# Minibinder swaps against an Actinomycetota phosphoribosyltransferase domain

The binder covers a surface on a phosphoribosyltransferase domain-containing protein from Actinomycetota. This surface combines strands and loops rich in valine, leucine, proline and methionine with a helix bearing aromatic and acidic side chains. The 80-residue binder meets it with two helices and their adjoining loops.

Target sequence: MAEHEVLSWELFGTAARQLAADVVADGFAPDIILAIARGGLFVAGALGYALDVKNVHMMNVEYYTGVDERLDVPVMLPPMPSVVDLGGARVLIADDVADTGATLSFVRDFCAEHVAEVRCAVVYQKPPSTVDCEYVWRRTDRWIDFPWSS

Starting binder: DEEEYEEFKSEFLDILRRLFADLKENYGVTDMEFEVFKFQVRNIFKKYKEAIPDLSDEEAERIAEYLDENAEDLYDEIMQ

Co-folded model of the target and the binder:
């Protein structure tokens, strides 16, 4: 199938407001929003304003195979969040899409060791994802055209 | 057995050292909080365990304990 899921900047604004409303309705009040770069930066910015959360951090994760072909290892690259800054917080992880869920699982595991509570918000979740995010705007199996990718 | 355990541990430590060396050289990862380092090591080992069918749960647990017990020494060697 050649059909794409198209997300315009305008529709993204609607999606972000709806995600924020879901967070509020669920009674979750995050202290920190943690963006997964790069697409999660857009989502975290929008949610930060919608939820009035100024404390926004990012995590840069790369998948690396160059050392051993048997390994596809997520690695955390600079800038890295400080565990002191995250300690004891209620953290909302923000990403654009949960495809396999591998990156979200890595970031959630990191948070779980150091924070009081962690939840995930994504614009899209795809069927292969092994992680079921608490806040998902739309589920789709299509290729997604994000407004920030050209 | 003990020889098998030592071989897996040695192989993993070699992978770990080479991976961090490459991260330093190619990605500029020359500094890392100790708690972040420990998390990275644990996660890299998780992937190694998943990739190595001959590694028993018992052997994997022993290596994980070794990594935890020697985390500060490994951090000093690899990141300093």
């Amino acid at each position: 199938m050649a059909e794409h899921e198209v997300l315009s900047w305008e529709l993204f604004g609607t999606a972000a407001r709806q995600l924020a409303a879901d967070v509020v309705a669920d009674g979750f009040a995050p202290d920190i929003i943690l963006a997964i770069a790069r697409g999660g930066l857009f989502v975290a910015g929008a949610l930060g304003y919608a939820l009035d959360v100024k404390n926004v951090h990012m995590m840069n994760v790369e998948y690396y195979t160059g050392v051993d072909e048997r390994l596809d290892v997520p690695v955390m690259l600079p800038p890295m969040p400080s565990v002191v800054d995250l300690g004891g917080a209620r953290v909302l992880i923000a990403d654009d899409v949960a495809d396999t869920g591998a990156t979200l699982s890595f970031v959630r595991d990191f948070c779980a060791e150091h924070v009081a509570e962690v939840r995930c918000a994504v614009v899209y979740q795809k069927p292969p994802s092994t992680v079921d995010c608490e806040y998902v705007w739309r589920r789709t199996d299509r290729w997604i055209d994000f407004p920030w990718s050209s | 057995d003990e020889e098998e355990y030592e071989e897996f541990k040695s192989e993993f430590l070699d992978i770990l050292r080479r991976l961090f060396a490459d991260l330093k050289e190619n990605y500029g990862v020359t500094d890392m909080e100790f708690e972040v380092f420990k998390f990275q090591v644990r996660n890299i080992f998780k992937k190694y365990k998943e990739a190595i069918p001959d590694l028993s749960d018992e052997e994997a647990e022993r290596i994980a304990e070794y990594l935890d017990e020697n985390a500060e020494d490994l951090y000093d060697e690899i990141m300093q």

All structures and binding effects described here are computed, not measured. Each candidate is compared with the baseline, the best design up to that point. Swaps always refer to binder residues.

## M32V + V36I

It seems that M32V + V36I, placed in the starting design, is inconsequential for predicted binding. Loop position 32 touches target M80 as either methionine or valine. In helix 2, I36 keeps the valine's contacts with target M76 and F110 and also reaches M80. Both swaps preserve nonpolar packing, which may be why little changes. The baseline stays.

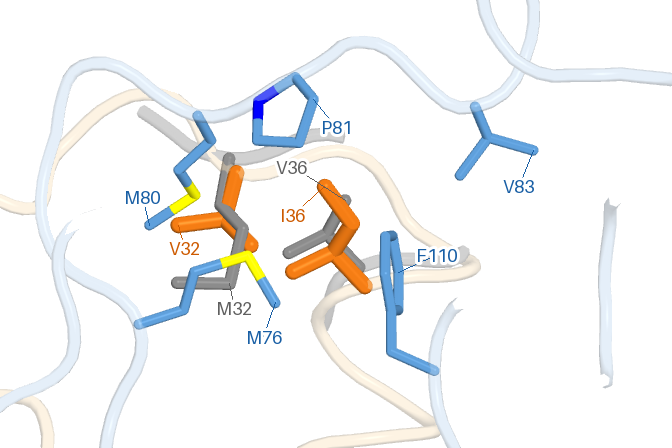
M32V + V36I near target M76, M80 and F110, with old side chains in gray, new ones in orange and target residues in blue. In every panel, a dashed line is a polar contact in that particular model; the text counts only contacts that most of the models share.

## I15E + Y48V

Modeling suggests that the binder roughly retains its affinity upon I15E + Y48V. In helix 1, E15 rests on target L71 as the isoleucine does, while position 48 in helix 2 only grazes L71 before and after. Binder E11 loses its salt bridge to target R70, and binder R18 loses hold of target V67, at no evident net cost. Neither swap is kept.

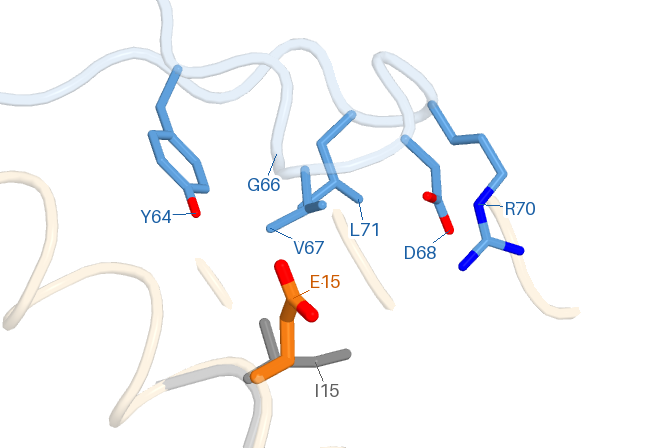
I15E beside target V67, R70 and L71.

## E11R

Given E11R, the model expects essentially unaltered binding. The helix 1 glutamate pairs with target R70, whereas arginine, sharing that residue's charge, finds no stable partner. Binder I52 also leaves R70. The salt bridge appears dispensable, perhaps because water competes for both charges, and the baseline stands.

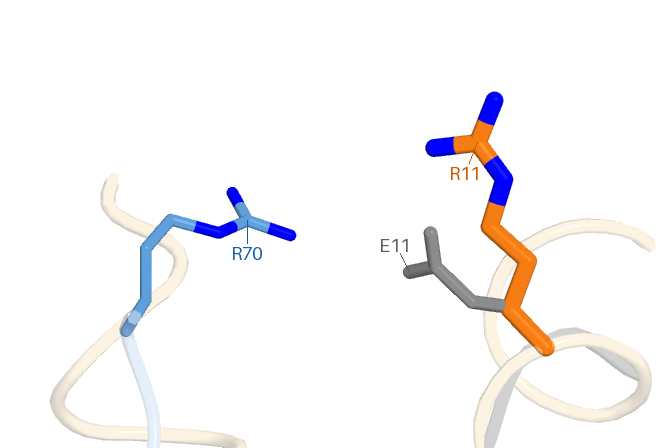
E11R and target R70.

## F39K

F39K appears highly unfavorable to predicted binding. From helix 2, the phenylalanine lies against target M76, F106, D109, F110 and E113. Lysine forms a salt bridge with E113, hydrogen-bonds to the F110 backbone and touches F110 and H114, but abandons M76, F106 and D109. The new polar bonds probably cannot repay the loss of a broad ring covering hydrophobic surface. F39 stays.

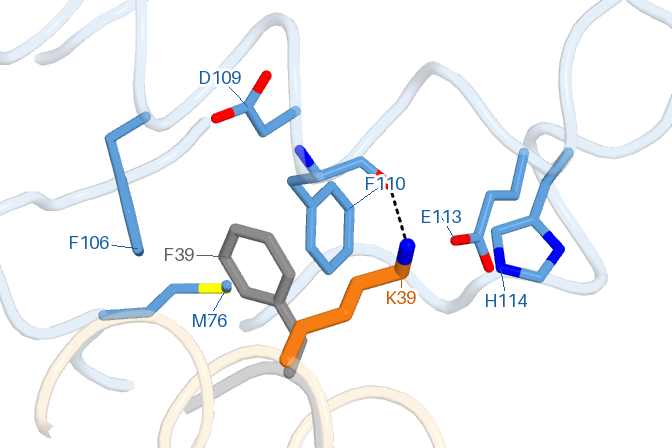
F39K among target M76, F106, F110, E113 and H114.

## E33D

Modeling suggests that the binder loses affinity upon E33D. This loop glutamate rests against target S82 and hydrogen-bonds to both S82 and the V83 backbone. Aspartate has the same charge but is one carbon shorter, and it hardly meets either residue, so reach is the likely problem. Elsewhere, binder E35 gains contact with target H114 and binder R18 loses its hydrogen bond to target V67. E33 stays.

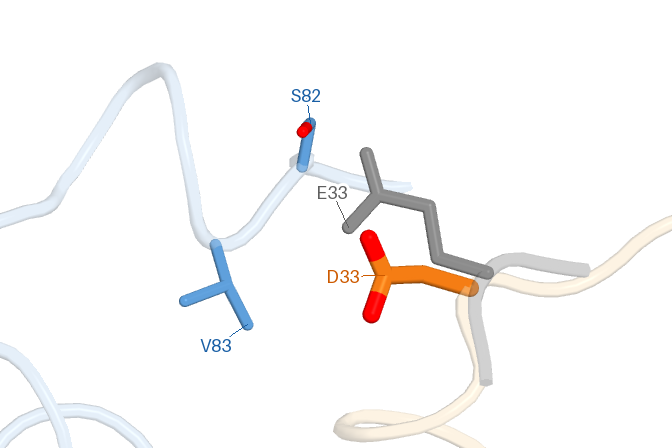
E33D next to target S82 and V83.

## L23H + F39R

Given L23H + F39R, the model expects greatly diminished binding. In the baseline, L23 of helix 1 sits on target V75 and F39 covers the patch around target F106 and F110. The candidate cannot be placed reliably, so its contacts are unknown. A charge at 39 is a plausible culprit after F39K, but the polar histidine may also contribute. Both swaps are dropped.

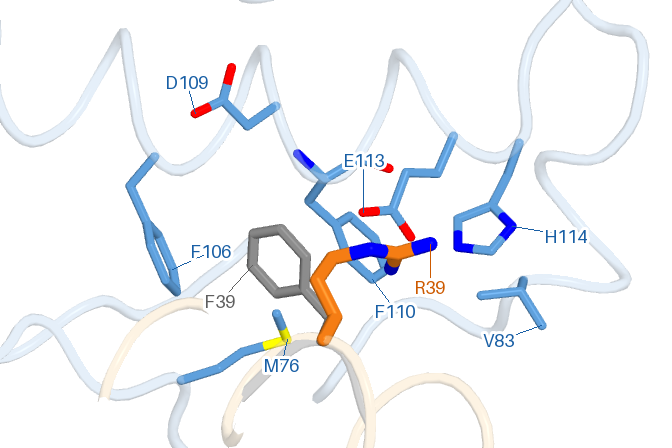
F39R near target M76, F106, F110 and E113, with the candidate overlaid on the baseline's pose.

## R18E

It seems that R18E makes little difference to predicted binding. The helix 1 arginine touches target V67 and hydrogen-bonds to its backbone. Glutamate keeps only the touch, and binder L19 slips off V67. Tolerance of a reversed charge suggests that the hydrogen bond contributes little. The baseline is unchanged.

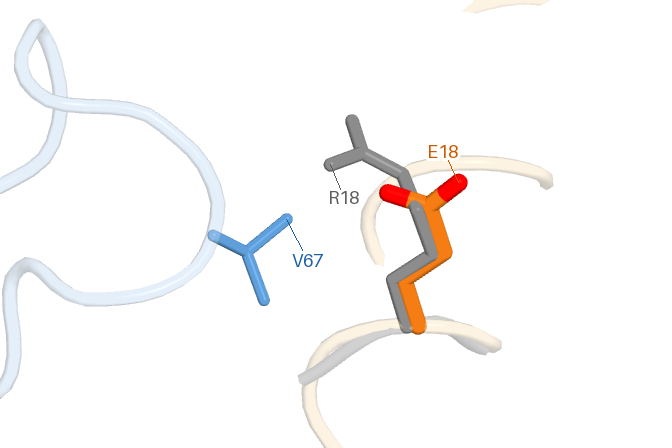
R18E beside target V67.

## N43Y

Modeling suggests that the binder gains affinity upon N43Y. The helix 2 asparagine touches only target F106, while tyrosine spans P74, F106 and D109, and binder K47 gives up its own contact with P74. Proline and phenylalanine offer nonpolar faces that probably suit a ring better than a small polar amide. This candidate becomes the baseline.

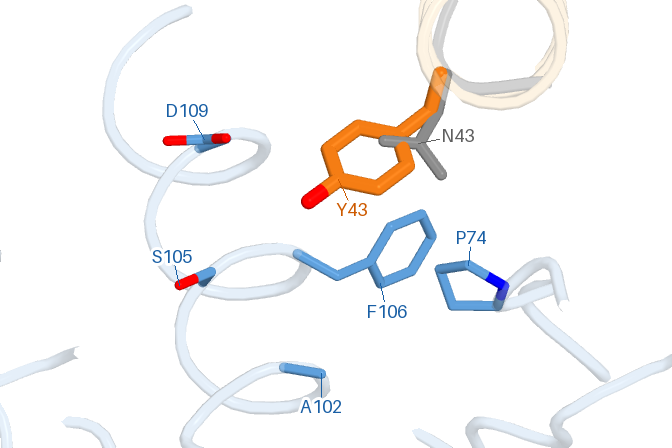
N43Y between target P74, F106 and D109.

## L19M + K47V

Given L19M + K47V, the model expects improved binding. In helix 1, M19 keeps the leucine's contacts with target Y64 and V67 and adds V73. In helix 2, V47 touches target L71 as well as the V73 that lysine reaches. Binder L23, I44 and Y48 pick up packing on target Y64, V73 and L71, respectively, while binder R18 loses its hydrogen bond to target V67 and binder K46 its salt bridge to target D109.

Fuller hydrophobic packing appears to outweigh the polar losses, though neither swap can be credited alone. Both join Y43 in the baseline.

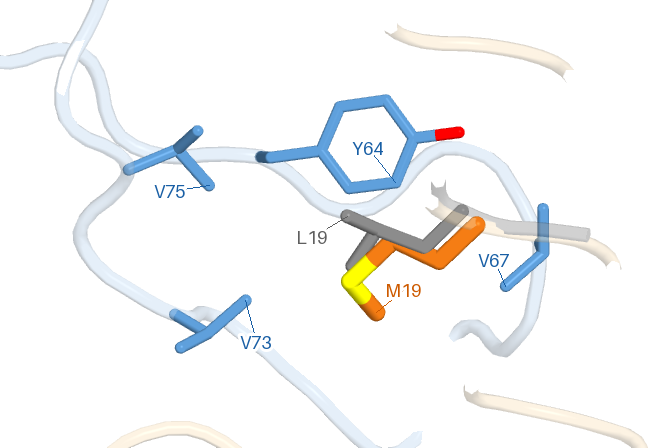
L19M facing target Y64, V67 and V73.

## Y43V

Placed in this baseline, Y43V appears favorable to predicted binding. Tyrosine here touches target P74 and F106, and valine touches the same pair, so the contacts do not explain the gain. Both residues bridge a pair that asparagine does not, and the compact valine may simply fit more easily. V43 is carried forward.

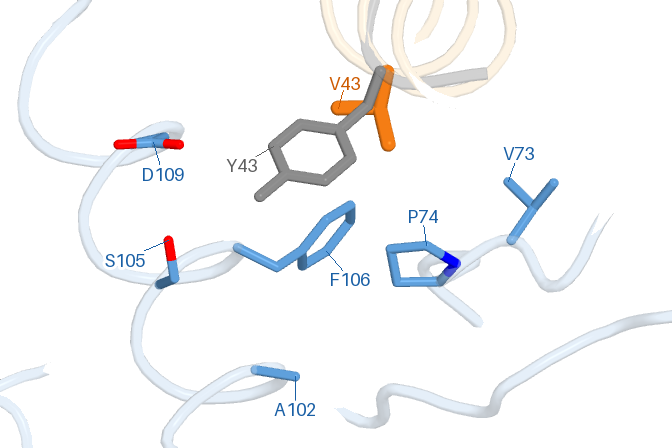
Y43V between target P74 and F106.

## I15L + Y48V

Modeling suggests that affinity falls upon I15L + Y48V. Unlike isoleucine, L15 has no lasting contact with target L71, and position 48 remains marginal. Binder V47 also loses L71, and binder E11 and R18 lose target R70 and V67, although binder Y27 gains target E62.

Poorer coverage of L71 may be responsible. Y48V is tolerated alongside I15E, but that is in an earlier baseline and does not single out I15L. Neither swap is kept.

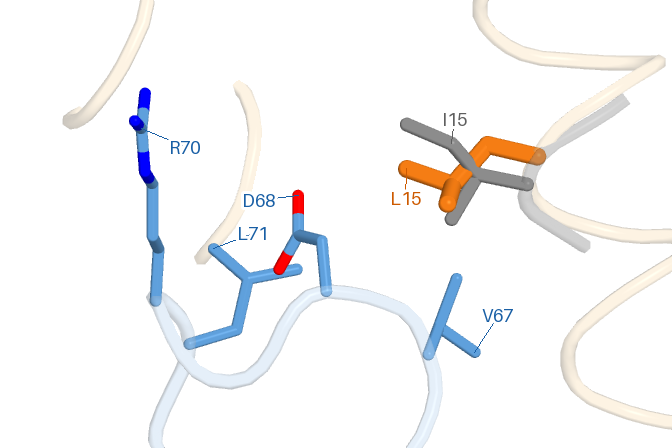
I15L near target V67, R70 and L71.

## R42H

Given R42H, the model expects about the same binding. The helix 2 arginine forms a salt bridge with target E113, whereas the shorter, mostly neutral histidine makes no persistent contact. Like the bridge from binder E11, this one seems to add little. The baseline keeps R42.

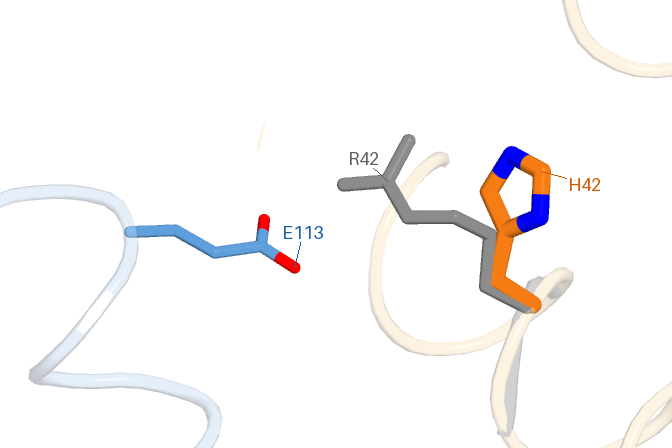
R42H and target E113.

## D31L

It seems that D31L is neutral for predicted binding. This loop position only brushes target M80 as aspartate or leucine, so the added hydrophobic side chain presumably has too little to pack against. D31 stays.

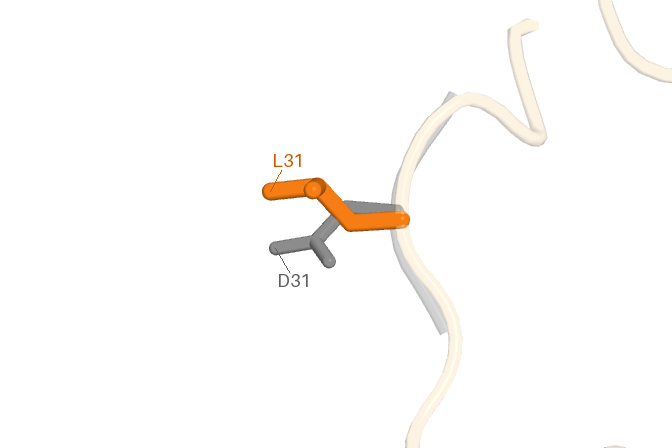
D31L, with no target residue near enough to be drawn.

## I44K

Modeling suggests that the binder gives up affinity upon I44K. The helix 2 isoleucine sits on target V73. Lysine still touches V73 and adds a hydrogen bond to the target L71 backbone, but binder A51 and I52 lose target R70. Bringing a charge into nonpolar surroundings probably costs more than the bond returns. I44 stays.

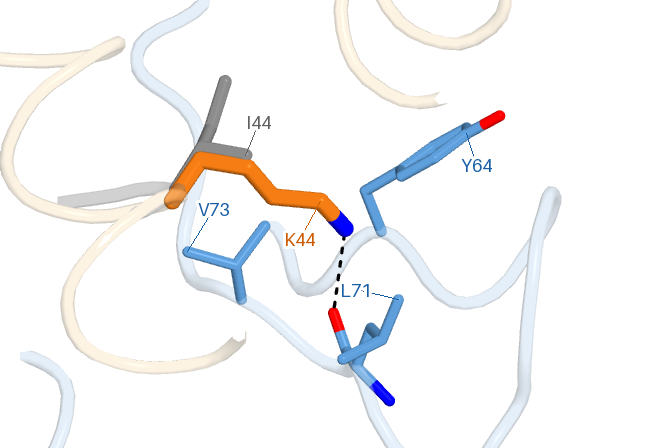
I44K near target Y64, L71 and V73.

## E33N

Given E33N, the model expects weaker binding. Asparagine only skims target P81, S82 and V83, without the glutamate's hydrogen bonds to S82 and the V83 backbone. Both shorter replacements, charged or neutral, fall behind, which supports the inference that length matters here. E33 is retained.

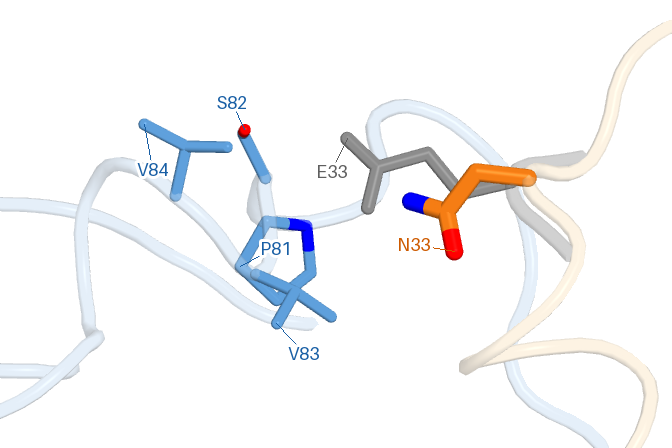
E33N beside target P81, S82 and V83.

## V47Y

V47Y appears to leave predicted binding about where it is. Valine touches target L71 and V73, while tyrosine keeps V73 and exchanges L71 for D72 and P74. The position seems to accept either a small or a large uncharged side chain, with one patch of contact offsetting the other. V47 stays.

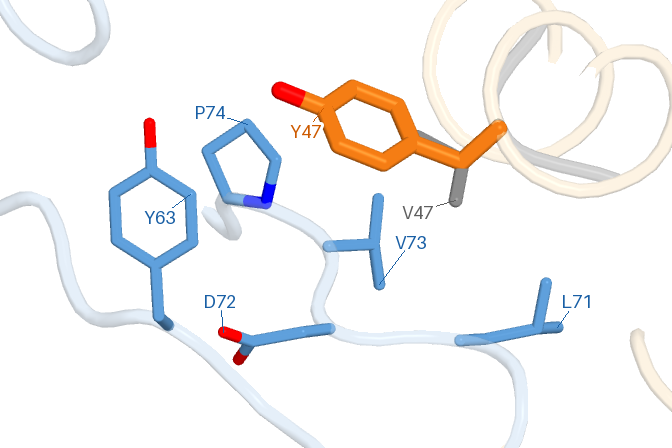
V47Y along target L71, D72, V73 and P74.

## The resulting design

The best design differs from the start by L19M + N43V + K47V. It is predicted to bind far better, and its interface is modeled with confidence.

Final binder: DEEEYEEFKSEFLDILRRMFADLKENYGVTDMEFEVFKFQVRVIFKVYKEAIPDLSDEEAERIAEYLDENAEDLYDEIMQ

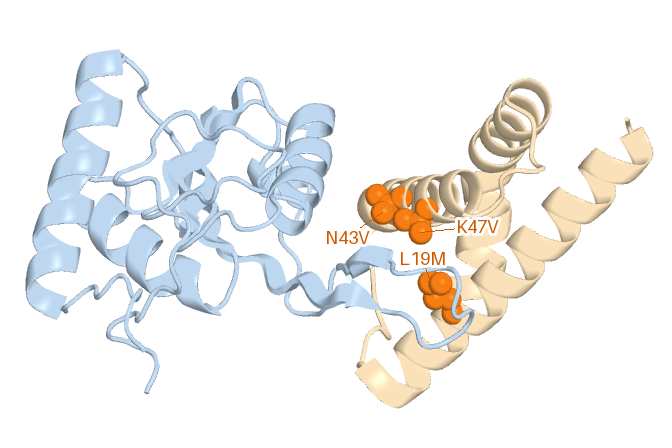
The whole final complex, with the target in pale blue, the binder in pale orange and the side chains that differ from the start as orange spheres.

## What this target wants from a binder

The predictions favor a hydrophobic face on helix 2. Its anchor is the ring of binder F39 against target F106 and F110. Position 43 does best with a compact nonpolar side chain across target P74 and F106, valine leading tyrosine and tyrosine leading asparagine. Position 44 prefers isoleucine to lysine on target V73, and position 47 takes valine or tyrosine. M19 on helix 1, resting on target Y64, is favored jointly with V47.

The polar contact most worth keeping is binder E33, long enough to hydrogen-bond to target S82 and the V83 backbone. Binder D22 and Q40 also hydrogen-bond to target Y64 and the P74 and M76 backbone, respectively, but their importance is untested.

The predictions argue against a positive charge at 39 or 44, a shorter side chain at 33, and the pair I15L + Y48V. They are largely indifferent to the individual salt bridges from 11 and 42, the hydrogen bond from 18 and added hydrophobicity at 31.